The target is a DUF6455 domain-containing protein from Roseibium, possibly a single domain of it: MGWIDRMNERAALMGRMLETIDAMDPEQQGHSLARGLRTASGNCMNCKNAEACARWLDEHPEGTGMAPEICLNRTLFASWKKN

The starting design is a 94-residue helical minibinder: STEEKAKEAFREFSRELLAEIRRLIEEVQKSDISEEIREKMIKALEKLQKDAENAFEGAKGNPKKGRRILILVFALVEILIRAFKAFDDDDDDD

Here is the predicted structure of the unmutated complex.
Amino acid sequence: MGWIDRMNERAALMGRMLETIDAMDPEQQGHSLARGLRTASGNCMNCKNAEACARWLDEHPEGTGMAPEICLNRTLFASWKKN
Amino acid sequence: STEEKAKEAFREFSRELLAEIRRLIEEVQKSDISEEIREKMIKALEKLQKDAENAFEGAKGNPKKGRRILILVFALVEILIRAFKAFDDDDDDD
């Protein structure tokens, strides 16, 4: 019952994270973006810090350069950034 | 330029995503999972399909907005694939 809601929440958090840290950059190759999104989606579904993630995103409405240290995708998303 | 490469990659990504959604709909429709789960998955996939089609159209005129939507749709499709595999798996220890 709640698994669809969990899925939507985790996908939304992932999308918000990518937007907030500006990690949707074209420097991520088309094939590497797709593979990376598979990995990132899995990490977000397994993440135990969804509430902290949502709070951190709410605290950074203007964006920032890096995902928080609690983010399982911090290193992966950093590799998608220009710098 | 990097923006032009991103547009090309995103068009290829968008087309592949739509094909994957269509294929997954067929797989879910043929599956032995419960009718309740199947109906929910099909409804979610059909909505994602429409969102992907709209974002693909929008990406032609506004690549950044279209890209945001398609990335979200892709993440949801990948999560649905994981859920589908979990419901379809033979689970002896749940």

The site on the target is mostly helical. One stretch presents Trp3, Met7, Ala11 and Met14, another runs from His31 through Leu37 and Arg38 to Met45, and the loop between them carries Met24, Asp25, Pro26, Gln29 and Gly30. Every structure and binding effect here is computed, and none is measured. Edits are always to the binder, and the current lead is initially the starting design.

## Mutant 1: E3F and F87I

For E3F with F87I, the predicted call is worse. The pair replaces an acid on the binder's first helix with an aromatic ring and trims a ring on its third to a branched chain. Neither the starting design nor this mutant docks convincingly, so there are no contacts to explain the drop.

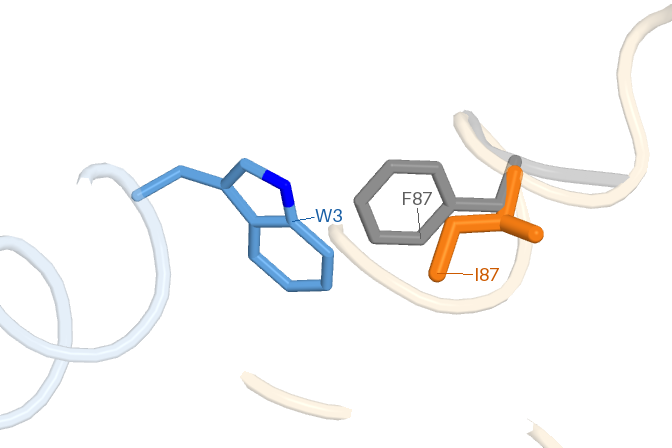
The F87I edit beside target Trp3, with the old side chain gray, the new one orange and target residues blue. Dashes in these pictures mark polar contacts in a single prediction; the text follows the consensus of the predictions, so the two can differ.

## Mutant 2: I37L and R67K

When introduced into this binder, I37L and R67K impair predicted binding. Both are conservative, keeping a hydrophobe on the second helix and a positive charge on the third. The binder's placement remains uncertain and offers no explanation, and the starting design stays the current lead.

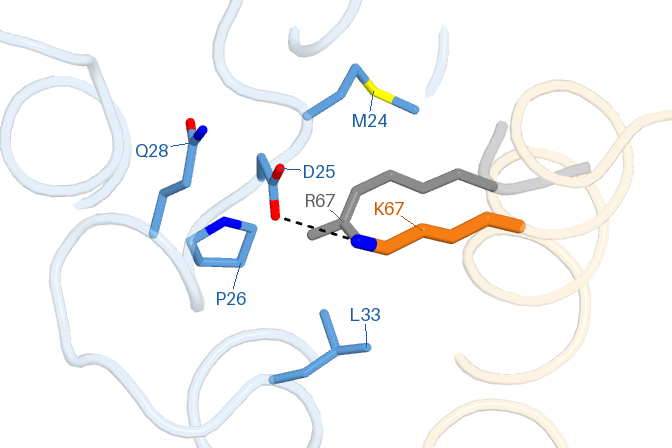
The R67K edit with target Met24, Asp25, Pro26, Gln28 and Leu33.

## Mutant 3: R67M and I79M

Swapped into the current lead, R67M and I79M greatly boost predicted binding, and a well-defined complex appears. Binder Met79, on the third helix, settles among target Met7, Arg10, Ala11, Ser41 and Met45, bridging both helical stretches. Binder Met67 only grazes target Gln29 and Leu33.

Methionine is unbranched and flexible, so it may follow this pocket better than isoleucine can. The contacts point to position 79, but removing the charge at 67 could matter too, and neither edit is tested alone. Both carry forward.

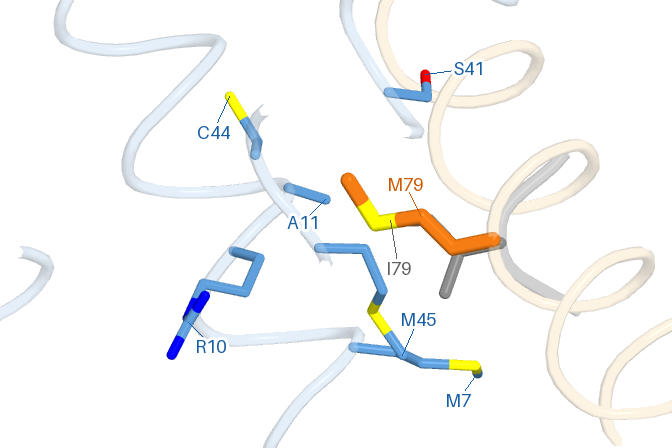
The I79M edit among target Met7, Arg10, Ala11, Ser41, Cys44 and Met45.

## Mutant 4: F74A

Introducing F74A is expected to lower binding. Binder Phe74, on the third helix, lies across target Ala34, Leu37 and Arg38, whereas alanine just brushes Leu37. The binder's first helix also loses the hydrogen bond from Glu16 to target His31 and the salt bridge from Glu20 to target Arg38. The ring probably both covers nonpolar surface and helps seat its neighbours, and the current lead keeps it.

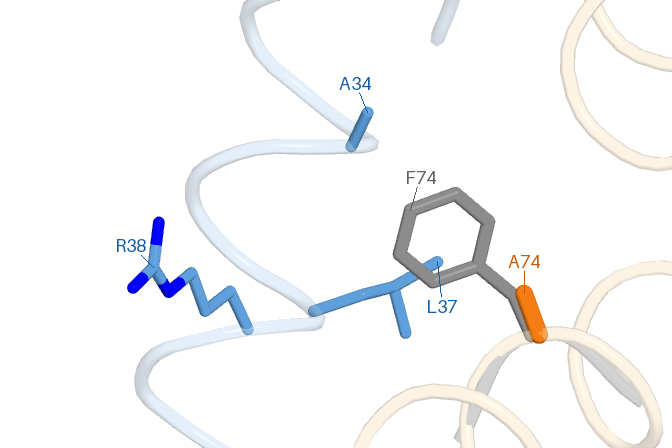
The F74A edit facing target Ala34, Leu37 and Arg38.

## Mutant 5: F74D and L80M

With F74D and L80M, modelled binding deteriorates sharply, and the binder no longer has a reliable position on the target. In the current lead, Phe74 covers the patch around target Leu37, while binder Leu80 rests against target Trp3 and Met7.

Aspartate might seem a partner for target Arg38, but it removes the ring and puts a charge against nonpolar surface. That reading fits the alanine result, although L80M may share the blame.

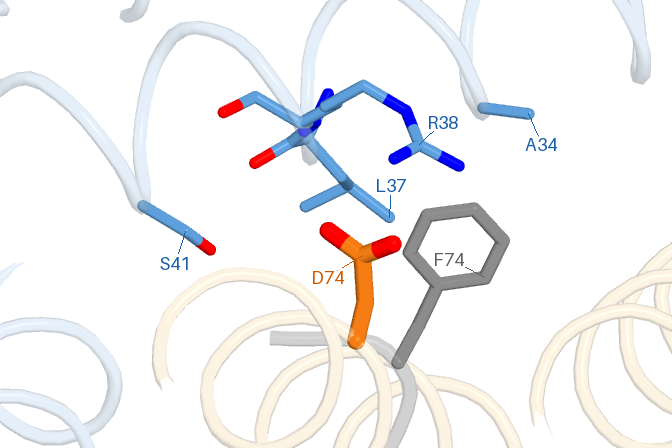
The F74D edit with target Ala34, Leu37, Arg38 and Ser41.

## Mutant 6: M41K

For M41K, the computed call is much worse. Binder Met41, on the second helix, leans against target Trp3, and with lysine there the docking becomes uncertain altogether. The chains are similar in length, so the likely problem is a charge in a sheltered spot, disturbing either the tryptophan contact or the binder's own packing. Methionine stays.

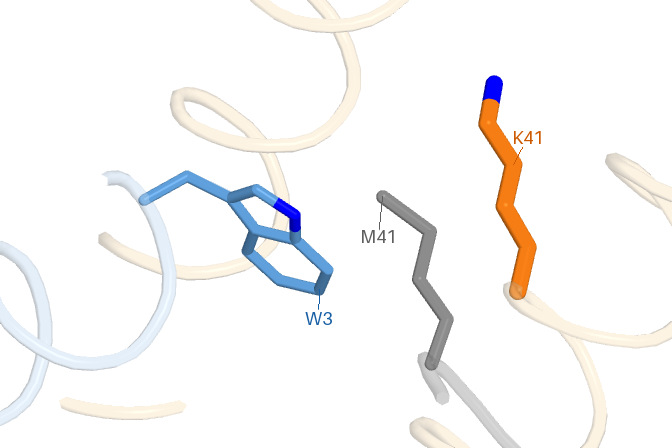
The M41K edit next to target Trp3.

## Mutant 7: L76K

When introduced into this binder, L76K has essentially no effect on predicted binding. Binder Leu76, on the third helix, touches target Ala11, and lysine keeps that contact while also reaching Met7. Presumably its methylenes stand in for leucine while the amino group stays solvated. The edit is not taken up at this point.

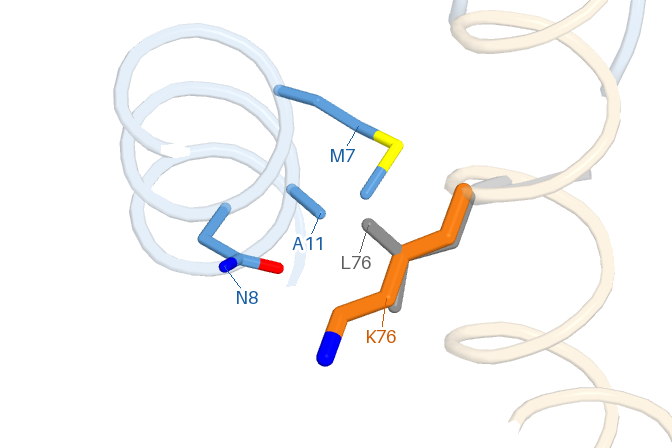
The L76K edit with target Met7, Asn8 and Ala11.

## Mutant 8: F13Y and F87M

Swapped into the current lead, F13Y and F87M severely impair predicted binding, leaving no dependable model of the complex. Binder Phe13, on the first helix, normally sits against target Leu33, Ala34 and Leu37, and binder Phe87 meets Trp3 at the other end of the site. Tyrosine may push a hydroxyl into a nonpolar patch, while methionine gives up a ring-to-ring contact. Either could be responsible, and both phenylalanines stay.

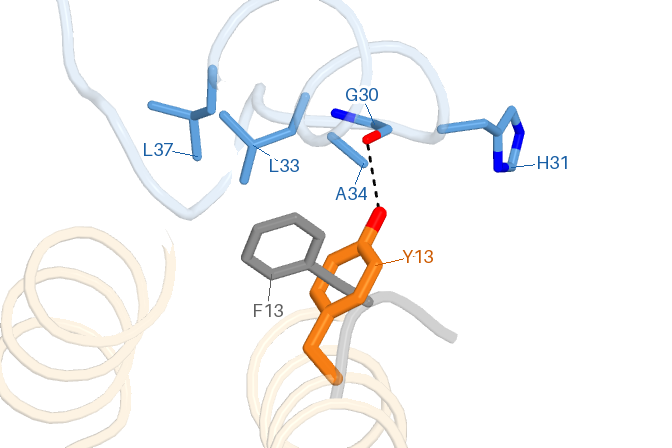
The F13Y edit with target Gly30, His31, Leu33, Ala34 and Leu37.

## Mutant 9: E16I

Introducing E16I is predicted to raise binding. Binder Glu16, on the first helix, touches target His31 and hydrogen-bonds to it. Isoleucine gives up that bond but fits against both Gly30 and His31, while binder Ala9 slips away from target Gln29.

Glycine leaves the target's backbone open to a close approach, and covering it with a compact hydrophobe appears to be worth more than an exposed hydrogen bond. This mutant becomes the current lead.

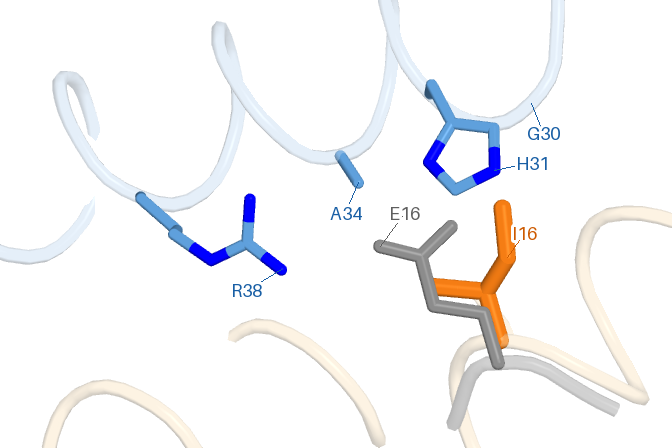
The E16I edit with target Gly30, His31, Ala34 and Arg38.

## Mutant 10: L76K and A83I

With L76K and A83I, modelled binding improves over the current lead. Binder Lys76 keeps the contacts that leucine now makes with target Met7 and Ala11, and adds a hydrogen bond to Asn8. Further along the third helix, Ala83 reaches only target Trp3, whereas isoleucine spans Trp3 and Met45. Binder Ala9 also regains target Gln29, and binder Lys40 comes against Trp3.

Since L76K alone was neutral, filling space at 83 is the likelier source of the gain. The background has changed, though, and the Asn8 bond is new, so lysine may contribute. Both edits carry forward.

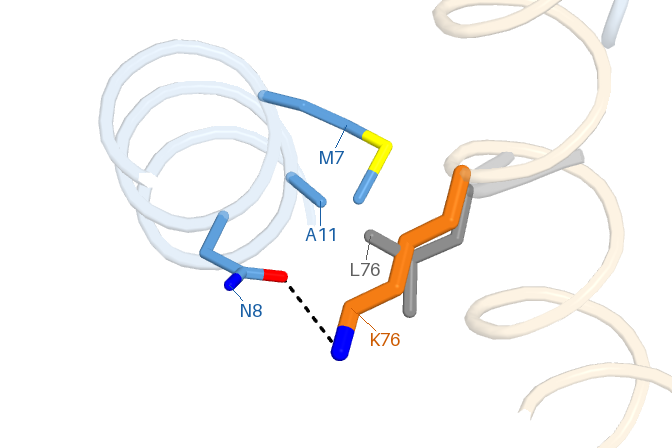
The L76K edit beside target Met7, Asn8 and Ala11.

## Mutant 11: I16W

For I16W, the predicted call is worse. Tryptophan leaves target Gly30 and His31 and contacts Ala34 instead, while binder Phe13 loses its hold on target Leu33, Ala34 and Leu37. The indole seems too bulky and may prop the first helix away. Taken with glutamate and isoleucine, this suggests that position 16 rewards nonpolar character only at a modest size, and Ile16 stays.

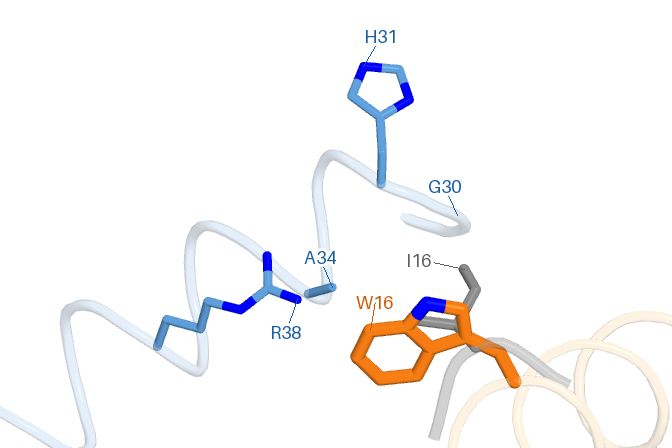
The I16W edit with target Gly30, His31, Ala34 and Arg38.

## Mutant 12: F10Q

When introduced into this binder, F10Q leaves computed binding about the same. Neither phenylalanine nor glutamine at this first-helix position makes a lasting contact with the target, which probably explains why so large a chemical change is tolerated. The current lead keeps Phe10.

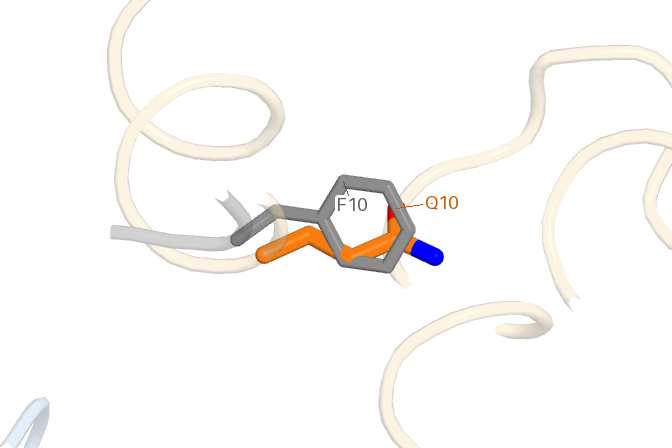
The F10Q edit, with no target residue near enough to be drawn.

## Mutant 13: E78Q and M79L

Swapped into the current lead, E78Q and M79L weaken predicted binding. Binder Gln78 still lies along target Arg38 and also touches Ser41, but glutamate's salt bridge to Arg38 is gone. Leucine at 79 meets the same target residues as methionine. Nearby, binder Leu72 shifts from target Met24 to Ala11, and binder Ala75 loses target Met14.

The missing charge pair is the most visible cost, though a branched chain at 79 may also alter how the helix sits. The two cannot be separated here, and neither edit is kept.

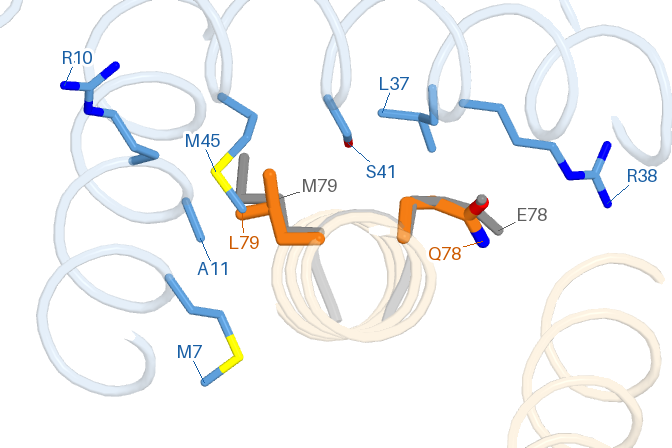
The M79L and E78Q edits with target Met7, Arg10, Ala11, Leu37, Arg38, Ser41 and Met45.

## Mutant 14: R68K and R82L

Introducing R68K and R82L is expected to raise binding. Binder Lys68, early in the third helix, preserves arginine's salt bridge to target Glu19 and its contact with Met24. Binder Arg82 had touched target Gly42 and hydrogen-bonded to the backbone of Arg38, while leucine lies against Met45 instead. Binder Phe74 loses its contact with target Arg38.

Leucine plausibly helps by extending the nonpolar cover over Met45 and removing a positive charge near Arg38, but no mutant isolates it. Both edits enter the current lead.

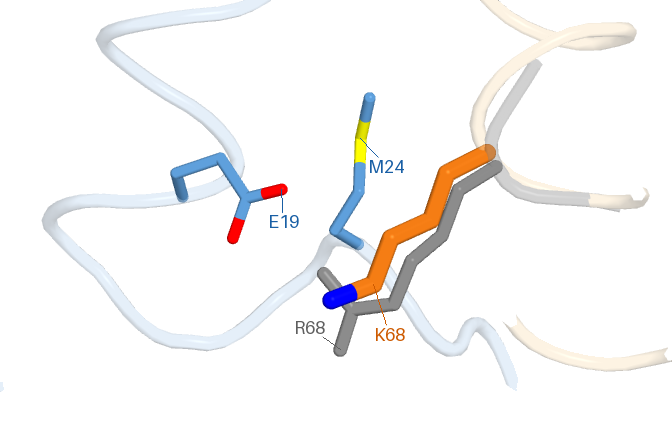
The R68K edit with target Glu19 and Met24.

## Mutant 15: R15S and A44I

With R15S and A44I, modelled binding holds roughly steady. Binder position 15 has no persistent target contact as either arginine or serine. On the second helix, Ile44 reaches target Trp3, Ile4 and Met7, which alanine did not. Binder Phe74 recovers target Arg38, while binder Lys76 loses target Met7. The contacts do not explain why the added packing brings no net gain, and neither edit is carried forward.

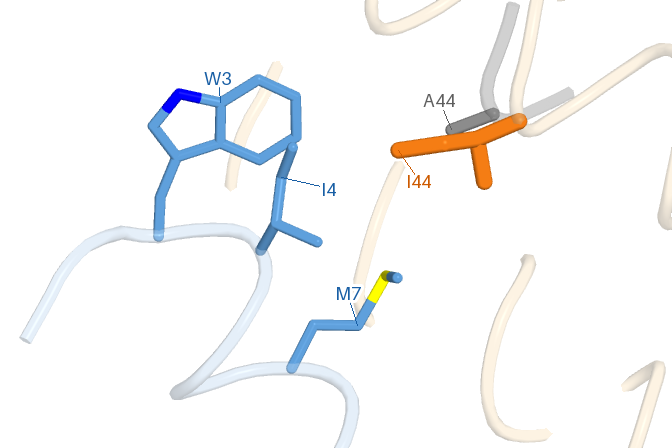
The A44I edit with target Trp3, Ile4 and Met7.

## Mutant 16: I71V and L82F

For I71V with L82F, the computed call is worse. Binder Ile71 fits among target Met24, Pro26 and Leu37, and the shorter valine no longer reaches Pro26. Binder Phe82 keeps leucine's contact with target Met45 and adds Asn46. The backbone of binder Ala75 gains a hydrogen bond to target Ser41, but binder Lys64 loses its salt bridge to target Asp25.

The losses cluster at the target's loop, suggesting that this end loosens, whether through the smaller valine or a shift caused by the new ring. Neither edit is kept.

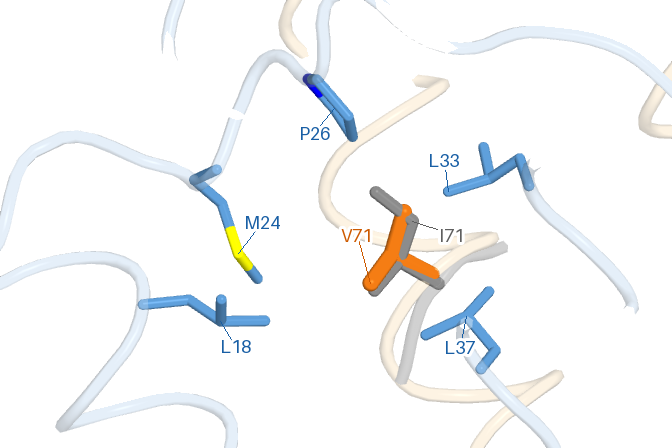
The I71V edit with target Leu18, Met24, Pro26, Leu33 and Leu37.

## What this target wants

The best design overall is mutant 14, which carries E16I, R67M, R68K, L76K, I79M, R82L and A83I. It is predicted to bind far better than the starting design, through a confidently modelled interface.

Its sequence is: STEEKAKEAFREFSRILLAEIRRLIEEVQKSDISEEIREKMIKALEKLQKDAENAFEGAKGNPKKGMKILILVFAKVEMLILIFKAFDDDDDDD

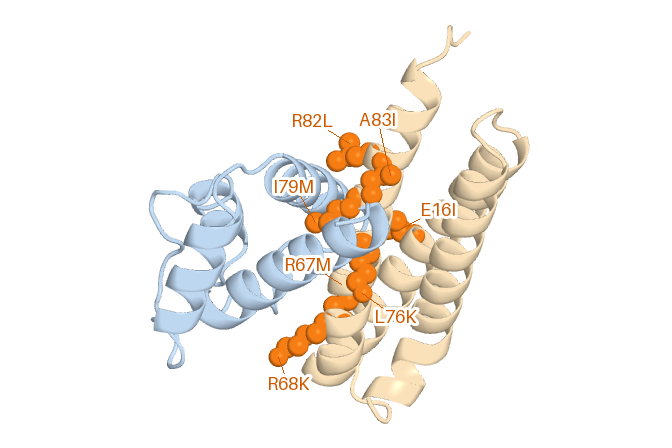
The final complex, with the target pale blue, the binder pale orange and the side chains that differ from the start as orange spheres.

The predictions favor a largely nonpolar face on the binder's third helix. Flexible Met79 sits between target Met7 and Met45, Phe74 covers target Ala34 and Leu37, and Ile71 reaches target Met24 and Pro26. Around target Trp3 and Met45, they favor a hydrophobic cluster of binder Met41, Leu80, Leu82, Ile83 and Phe87. On the first helix, they favor Phe13 against target Leu33 and Leu37, with a compact hydrophobe at 16 over target Gly30 and His31.

Around these patches, the preferred design matches the target's charges. Binder Glu20 and Glu78 pair with target Arg38, binder Lys64 with Asp25, and binder Lys68 with Glu19. Binder position 76 accepts leucine or lysine, and positions 10 and 15 appear permissive.

The predictions argue most directly against a charge at binder position 41, loss of the ring at 74 and a bulky aromatic at 16. With less certainty, because these edits came in pairs, they also discourage a hydroxyl on the ring at 13, loss of the ring at 87, a shorter chain at 71, an aromatic at 82, a neutral residue at 78 and a branched chain at 79.